An aspartate on a helix of the target, an ASCH domain-containing protein from Geodermatophilaceae, faced a lysine, a tyrosine and, unusually, another aspartate from the light chain of an antibody Fv. Beside it, the heavy chain lay across the target's strands. All structures and binding effects described here came from computational prediction, not from laboratory measurement.

Target sequence: MIVEIVTGADERPEARVVDVDDLGSLHLALGVVTDEEAAEALERSGLGRLQDAETAFLDVAALRAAAEPRATAGNWTTRWDEMIAGARAQGWLSDDGAKLQVHVESAAGA

Starting Fv: VH: QVQLVQSGAEVKKPGASVKVSCKASGYDFTEYNIHWVRQAPGQGLEWMGRIMPLPAQTKYAPRLQDRVTMTRDTSTSTVYMELSSLRSEDTAVYYCARKEIIFGLDYWGQGTTVTVSS VL: DVVMTQSPLSLPVTLGQPASISCKSSQSLVNDKGDTYLHWFQQRPGQSPRRLIYKVSNRASGVPDRFSGSGSGTDFTLKISRVEAEDVGVYYCMQNSPSLSTFGQGTRLEIK

Predicted starting complex, target first:
Amino acid sequence: MIVEIVTGADERPEARVVDVDDLGSLHLALGVVTDEEAAEALERSGLGRLQDAETAFLDVAALRAAAEPRATAGNWTTRWDEMIAGARAQGWLSDDGAKLQVHVESAAGA
Amino acid sequence: QVQLVQSGAEVKKPGASVKVSCKASGYDFTEYNIHWVRQAPGQGLEWMGRIMPLPAQTKYAPRLQDRVTMTRDTSTSTVYMELSSLRSEDTAVYYCARKEIIFGLDYWGQGTTVTVSS
Amino acid sequence: DVVMTQSPLSLPVTLGQPASISCKSSQSLVNDKGDTYLHWFQQRPGQSPRRLIYKVSNRASGVPDRFSGSGSGTDFTLKISRVEAEDVGVYYCMQNSPSLSTFGQGTRLEIK
């Protein structure tokens, strides 16, 4: 699962969730966008916030709401719960479980 | 409204330690890094380091790395900066500031005066 | 480490006249996405620093339009088109890299 920031149809940056059935590699991927464009798109979508150049927070409830309707794997809910539990165990989940810290990959440096 | 409120002034002897607090309000504490910056009397700003509240990750200025420790308490939305083995040259005003990736250090605490004297 | 060098360190200016402050970095501040995280701060006497300009040329909210920033790569400039009495203070440039942040030495602006 990837949260992707790309130029949209009206040339505004858009955040979208792709590869929703792949729960082993969650991250934020920046297309050809600046950090300011990415930050605006994330805020507009409600999916998260850039924290620094390599780190972002994703809103867990918003991410699930965007991804789950498009999931096709029959065990998706179980794998989602396992992903969240793994993130908690490794310290990537906020204490209240609402925010998930992820790595940011840039198109320029990928 | 974003606020950063720091603990009061401290007077210390050489060789002691000081711990300064910075309480955040008006935003989600876990979403932003907190930086510490100090200013000796009549001198410029010196970056000391920063803390990421989740997962409590720190980076310190190389010159201070062996004497500075930054911690946080998410339940009180508070960060702490501790400086050990104090010297007279550590006499300064210590600021905490919130970092936003685009806008930089957008909100600053009021400053905490630390005086190190024999 | 990135070294930030400001000039002049002291800047006496006649009220209503322009002021210009230089900031030079020891290496390029352009990152791999094309962003330049070079910021300017103002510290009025007895106050905490405040954000003035972010990312080279963008004015922070509430900053008058007489302040402008420019530059690229290693050379940056803060300009005040017409200095007012409230502009007295010390001005700092700051860079952010992934590893650490660095301030310039500061430029003290005074009305002569």

Binder residues carry H: or L: for the heavy or light chain, and target residues have no prefix. Numbering is sequential along each chain. Each variant was made from the working design, the best up to that point, and compared with it.

The first variant, H:E31D with L:K33R, came out ahead in the prediction. In CDR-H1, the shorter H:Asp31 kept the salt bridge to Lys99 and exchanged the one to Arg49 for a backbone hydrogen bond, while Arg49 paired with H:Glu100. In CDR-L1, L:Arg33 still bridged to Asp35 and added hydrogen bonds to Ser106 and the Ala53 backbone, as its broad guanidinium group allows. Either replacement could have been responsible, and both entered the working design.

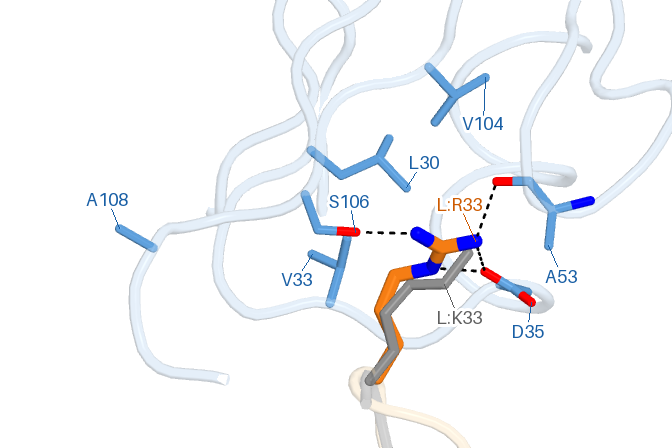
L:K33R near Leu30, Asp35, Ala53 and Ser106, with the old side chain gray, the new one orange and target residues blue. In every panel, a dashed line is a polar contact in that particular model; the text follows the consensus of the predictions, so the two can differ.

With H:D28R and H:N33V, predicted binding was reduced. Reversing the charge of H:Asp28 removed its salt bridge to Lys99, and valine could not make the hydrogen bond that H:Asn33 had offered Gln51. H:Thr30 also let go of Lys99. The loss of these polar CDR-H1 contacts probably outweighed new CDR-H2 contacts with Phe57 and Gln101.

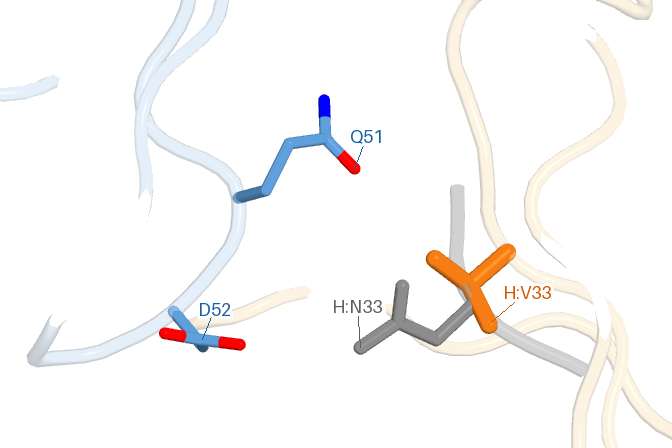
H:N33V beside Gln51 and Asp52.

The pair H:Y32Q and H:L54V underperformed in silico. H:Tyr32 had rested against Arg49 and hydrogen-bonded to it, whereas glutamine only grazed it. In CDR-H2, the smaller H:Val54 still met Phe57 and Ser94 but lost Leu93 and the backbone hydrogen bond to Gln101. Both sites gave up contacts, so the cost could not be assigned to one.

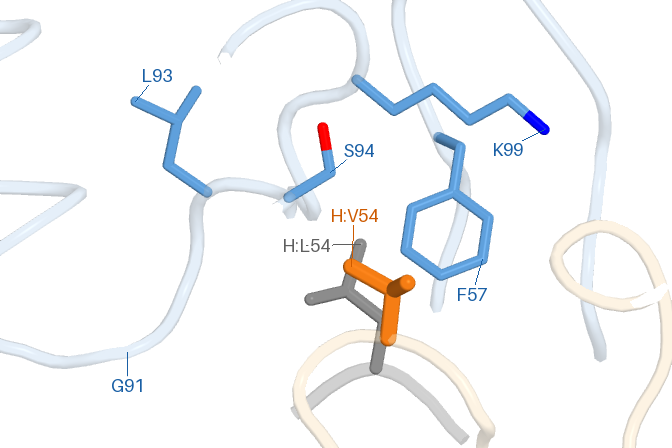
H:L54V among Phe57, Leu93, Ser94 and Lys99.

Combining H:D28L with L:K55R left predicted binding essentially unchanged. Leucine gave up the salt bridge to Lys99, while the arginine in CDR-L2 preserved the one to Glu36 and added packing against it. Either the Lys99 bridge was dispensable or gains elsewhere, such as H:Arg50 pairing with Asp52, offset it. Neither replacement was kept.

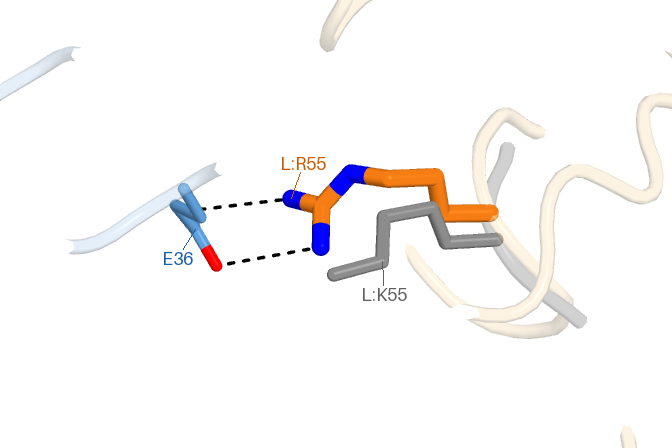
L:K55R next to Glu36.

The predicted effect of H:I101G was negative. This CDR-H3 isoleucine had lain against Asp35, Leu50 and Asp52, spanning helix and strand. Glycine, with no side chain, made only glancing contact with Leu50 and Gln51. H:Ile102 picked up Asp52, but that apparently did not make up for the missing bulk.

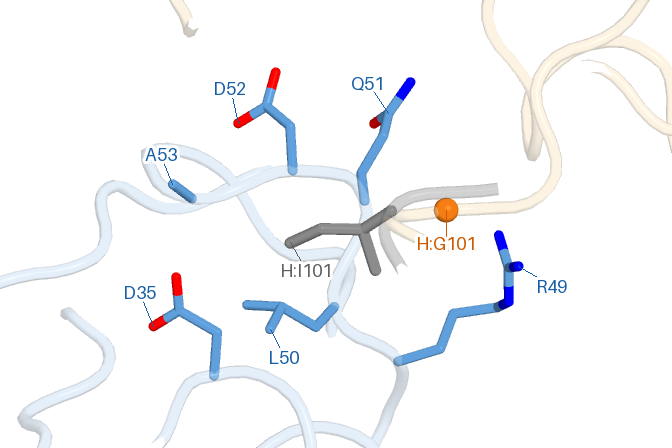
H:I101G with Asp35, Leu50, Gln51 and Asp52.

A variant carrying H:L54I and H:I101L came out about level in the prediction. H:Ile54 held Phe57 and Ser94 while losing Leu93 and the bond to Gln101, and H:Leu101 held Leu50 and Asp52 while losing Asp35. Preserving hydrophobic size seemed to matter more than the exact branching. The working design stayed as it was.

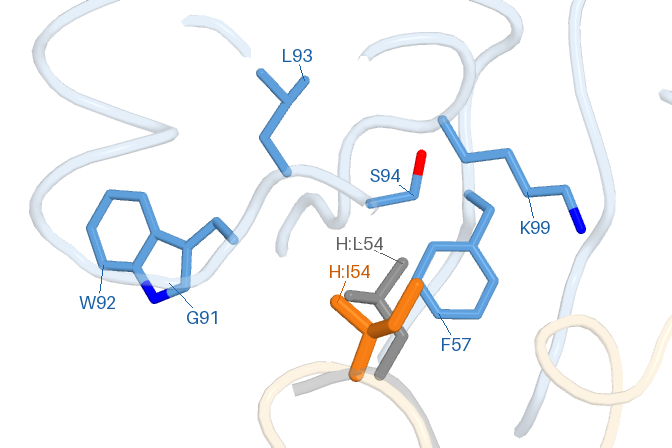
H:L54I near Phe57, Trp92, Leu93 and Ser94.

H:F103K outperformed the working design in silico by a wide margin. Neither phenylalanine nor lysine at this CDR-H3 position made lasting contact with the target, so direct contacts did not explain the result. Elsewhere, H:Asp31 gained a backbone hydrogen bond to Gln51, and H:Asn33 and H:Arg50 engaged Asp52, while H:Glu100 parted from Arg49. The lysine may have altered how the loop sat, or its charge may have suited this acidic surface. It was carried forward.

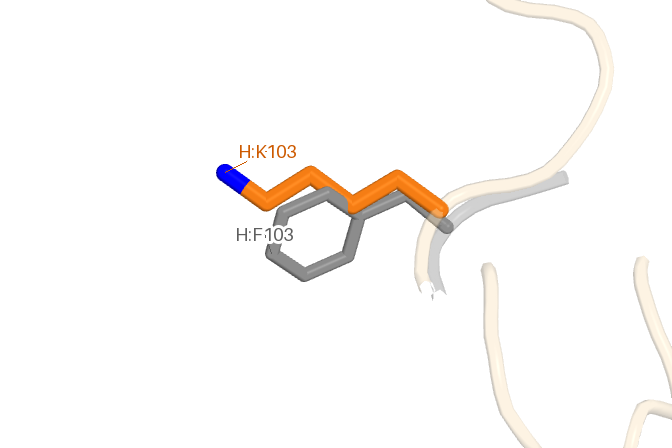
H:F103K, with no target residue close enough to be drawn.

Together, H:I101T and L:D35S came out far behind in the prediction. H:Ile101 had covered Asp35 and the strand from Leu50 to Asp52. L:Asp35 had leaned on Thr34 and hydrogen-bonded to the backbone of the target's Asp35, despite the like charges nearby. The variant could not be placed reliably on the target, so there were no new contacts to interpret.

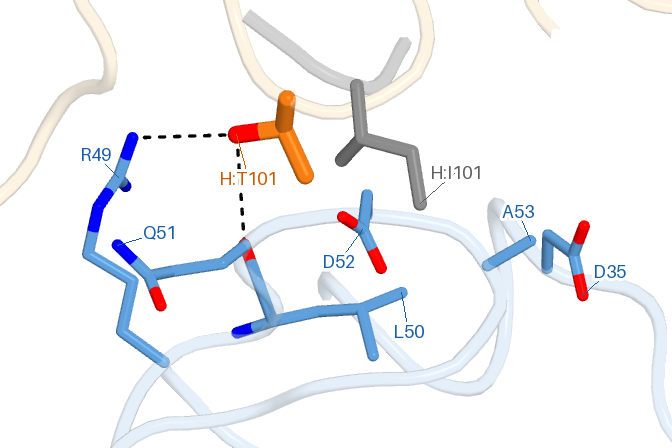
H:I101T with Asp35 and the stretch from Arg49 to Ala53.

For H:K59T with L:G34I, the predicted effect was negative. H:Lys59 in CDR-H2 had formed a salt bridge with Glu54, which the short, neutral threonine could not replace. L:Gly34 had only brushed Thr34, and isoleucine found no stable partner. The lost charge pair was one plausible cause, and strain from replacing a loop glycine was another.

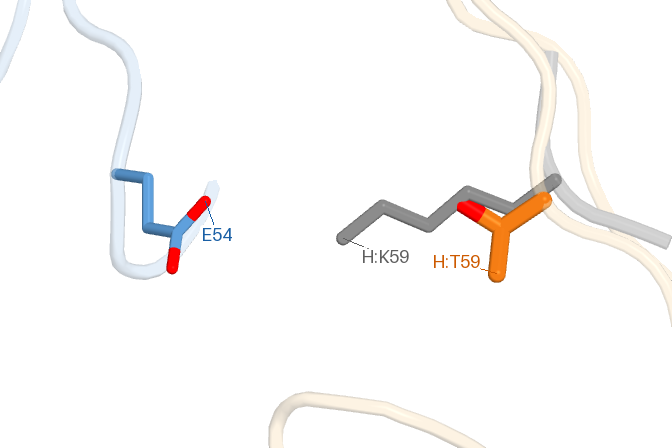
H:K59T beside Glu54.

H:I101G, now made alongside H:Lys103, sharply reduced predicted binding. The isoleucine's packing on Asp35, Leu50, Gln51 and Asp52 dwindled to faint contact with the strand. Hydrogen bonds from H:Asp31 to Arg49 and Gln51, and from H:Asn33 to Asp52, disappeared too. This suggested that the side chain also helped seat the neighbouring loop.

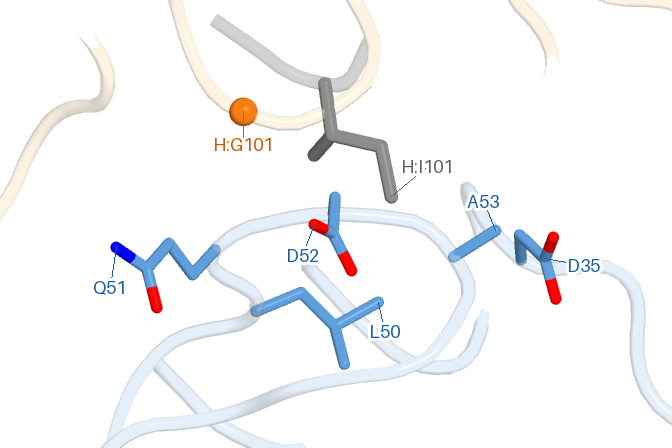
H:I101G facing Asp35, Leu50, Gln51, Asp52 and Ala53.

The variant with H:D28E and L:G34Q underperformed in silico. Glutamate kept the charge of H:Asp28 yet scarcely reached Lys99, a reminder that salt bridges depend on geometry as well. L:Gln34 made no steady contact where glycine had skimmed Thr34. An earlier variant had lost the same bridge without a net cost, so the glycine replacement may have contributed.

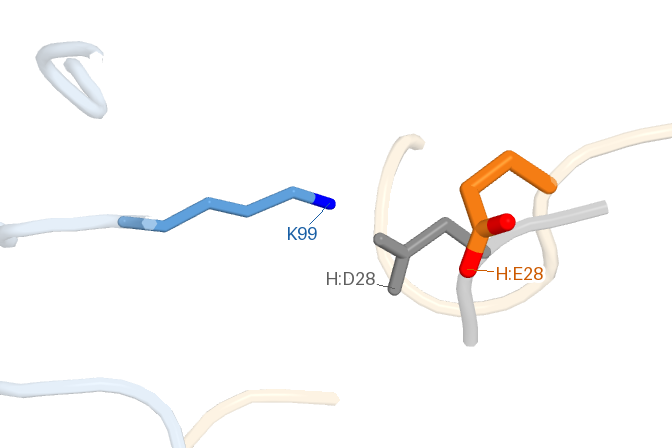
H:D28E next to Lys99.

On its own, H:M52Q had a strongly negative predicted effect. The CDR-H2 methionine had rested on Thr55, whereas glutamine hydrogen-bonded to Thr55 and lay against Gln51, which lost its backbone hydrogen bond with H:Asp31. In this arrangement, the amide's new bond may not have repaid the cost of taking a polar group out of water.

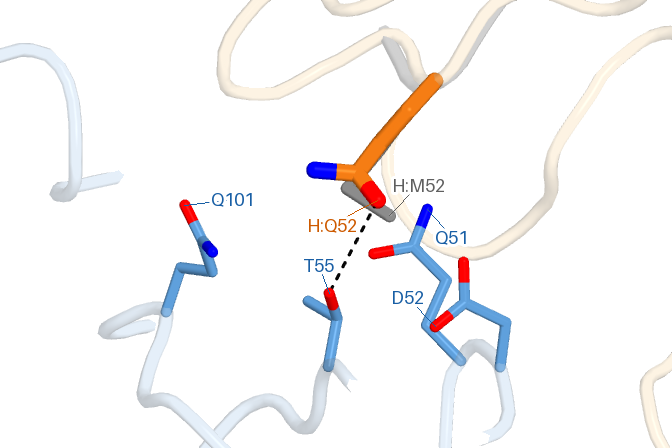
H:M52Q among Gln51, Asp52, Thr55 and Gln101.

Pairing L:R33K with L:D35S put the variant far behind in the prediction. The original residues had held Leu30, Thr34, Asp35 and the Ala53 backbone, and without them no dependable binding arrangement emerged. Lysine had been compatible with the starting interface, and both variants that could not be placed shared L:D35S. That cast suspicion on the serine, although it was never tested alone.

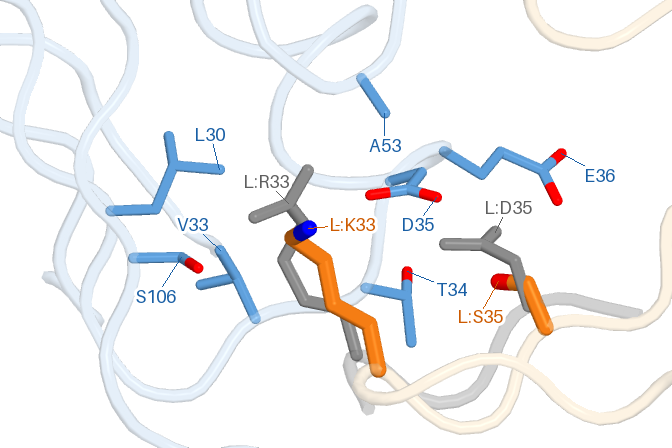
L:R33K and L:D35S around Leu30, Thr34, Asp35, Glu36 and Ala53.

Predicted binding was greatly reduced by H:I101A. Alanine retained Leu50 but not the isoleucine's contacts with Asp35, Gln51 and Asp52, and Asp52 also lost its bonds to H:Asn33 and H:Arg50. Taken with the glycine and leucine results, this pointed to a need for a large aliphatic side chain.

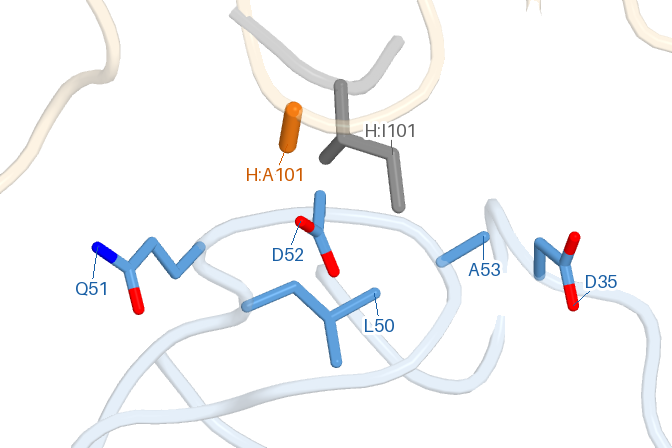
H:I101A near Asp35, Leu50, Gln51 and Asp52.

With H:M52Q and H:P55N together, predicted binding was improved. H:Pro55 had hardly engaged Gly91, Trp92 or Gln101, but asparagine hydrogen-bonded to Gln101 and the Gly91 backbone. In place of methionine's contact with Thr55, H:Gln52 now lay on Phe57 and also bonded to Gln101. H:Gln57 gained Gly91 and Trp92, while H:Asn33 and H:Arg50 gave up their bonds to the Gln51–Asp52 stretch. Since H:M52Q alone had fared so poorly, the asparagine made the difference in this setting, perhaps by letting CDR-H2 settle where the glutamine had a better partner. Both replacements were kept.

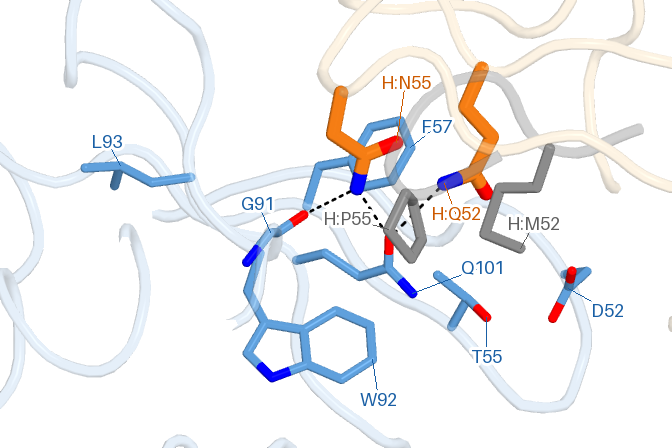
H:M52Q and H:P55N with Thr55, Phe57, Gly91, Trp92 and Gln101.

That variant was the best overall and came out far ahead of the start in the prediction, with a confidently modelled interface. It carried H:E31D, H:M52Q, H:P55N, H:F103K and L:K33R.

Final Fv: VH: QVQLVQSGAEVKKPGASVKVSCKASGYDFTDYNIHWVRQAPGQGLEWMGRIQPLNAQTKYAPRLQDRVTMTRDTSTSTVYMELSSLRSEDTAVYYCARKEIIKGLDYWGQGTTVTVSS VL: DVVMTQSPLSLPVTLGQPASISCKSSQSLVNDRGDTYLHWFQQRPGQSPRRLIYKVSNRASGVPDRFSGSGSGTDFTLKISRVEAEDVGVYYCMQNSPSLSTFGQGTRLEIK

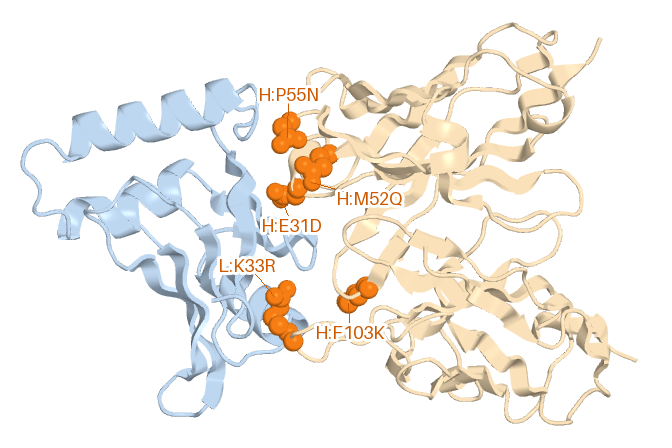
The whole final complex, with the target pale blue, the binder pale orange and side chains that differ from the start as orange spheres.

Against this target, the predictions favored a bulky aliphatic residue at H:101, isoleucine or possibly leucine, over Leu50 to Asp52, and one of similar size at H:54 against Phe57 and Ser94. Around the acidic helix, the preferred design placed L:Arg33, L:Tyr37 and the backbone-binding L:Asp35 at the target's Asp35, with a basic residue at L:55 for Glu36. It met Arg49 and Lys99 with H:Tyr32 and the short acids H:Asp28 and H:Asp31. Apart from the need for bulk at H:101, these preferences rested on paired replacements or on contacts alone.

The predictions also favored lysine over phenylalanine at H:103, despite its lack of direct contact, and amides at both H:52 and H:55 to engage Gln101 and Gly91. They disfavored glycine or alanine at H:101, and glutamine at H:52 while H:55 remained proline. Less certainly, they argued against serine at L:35, larger residues in place of L:Gly34, and the removal of H:Lys59.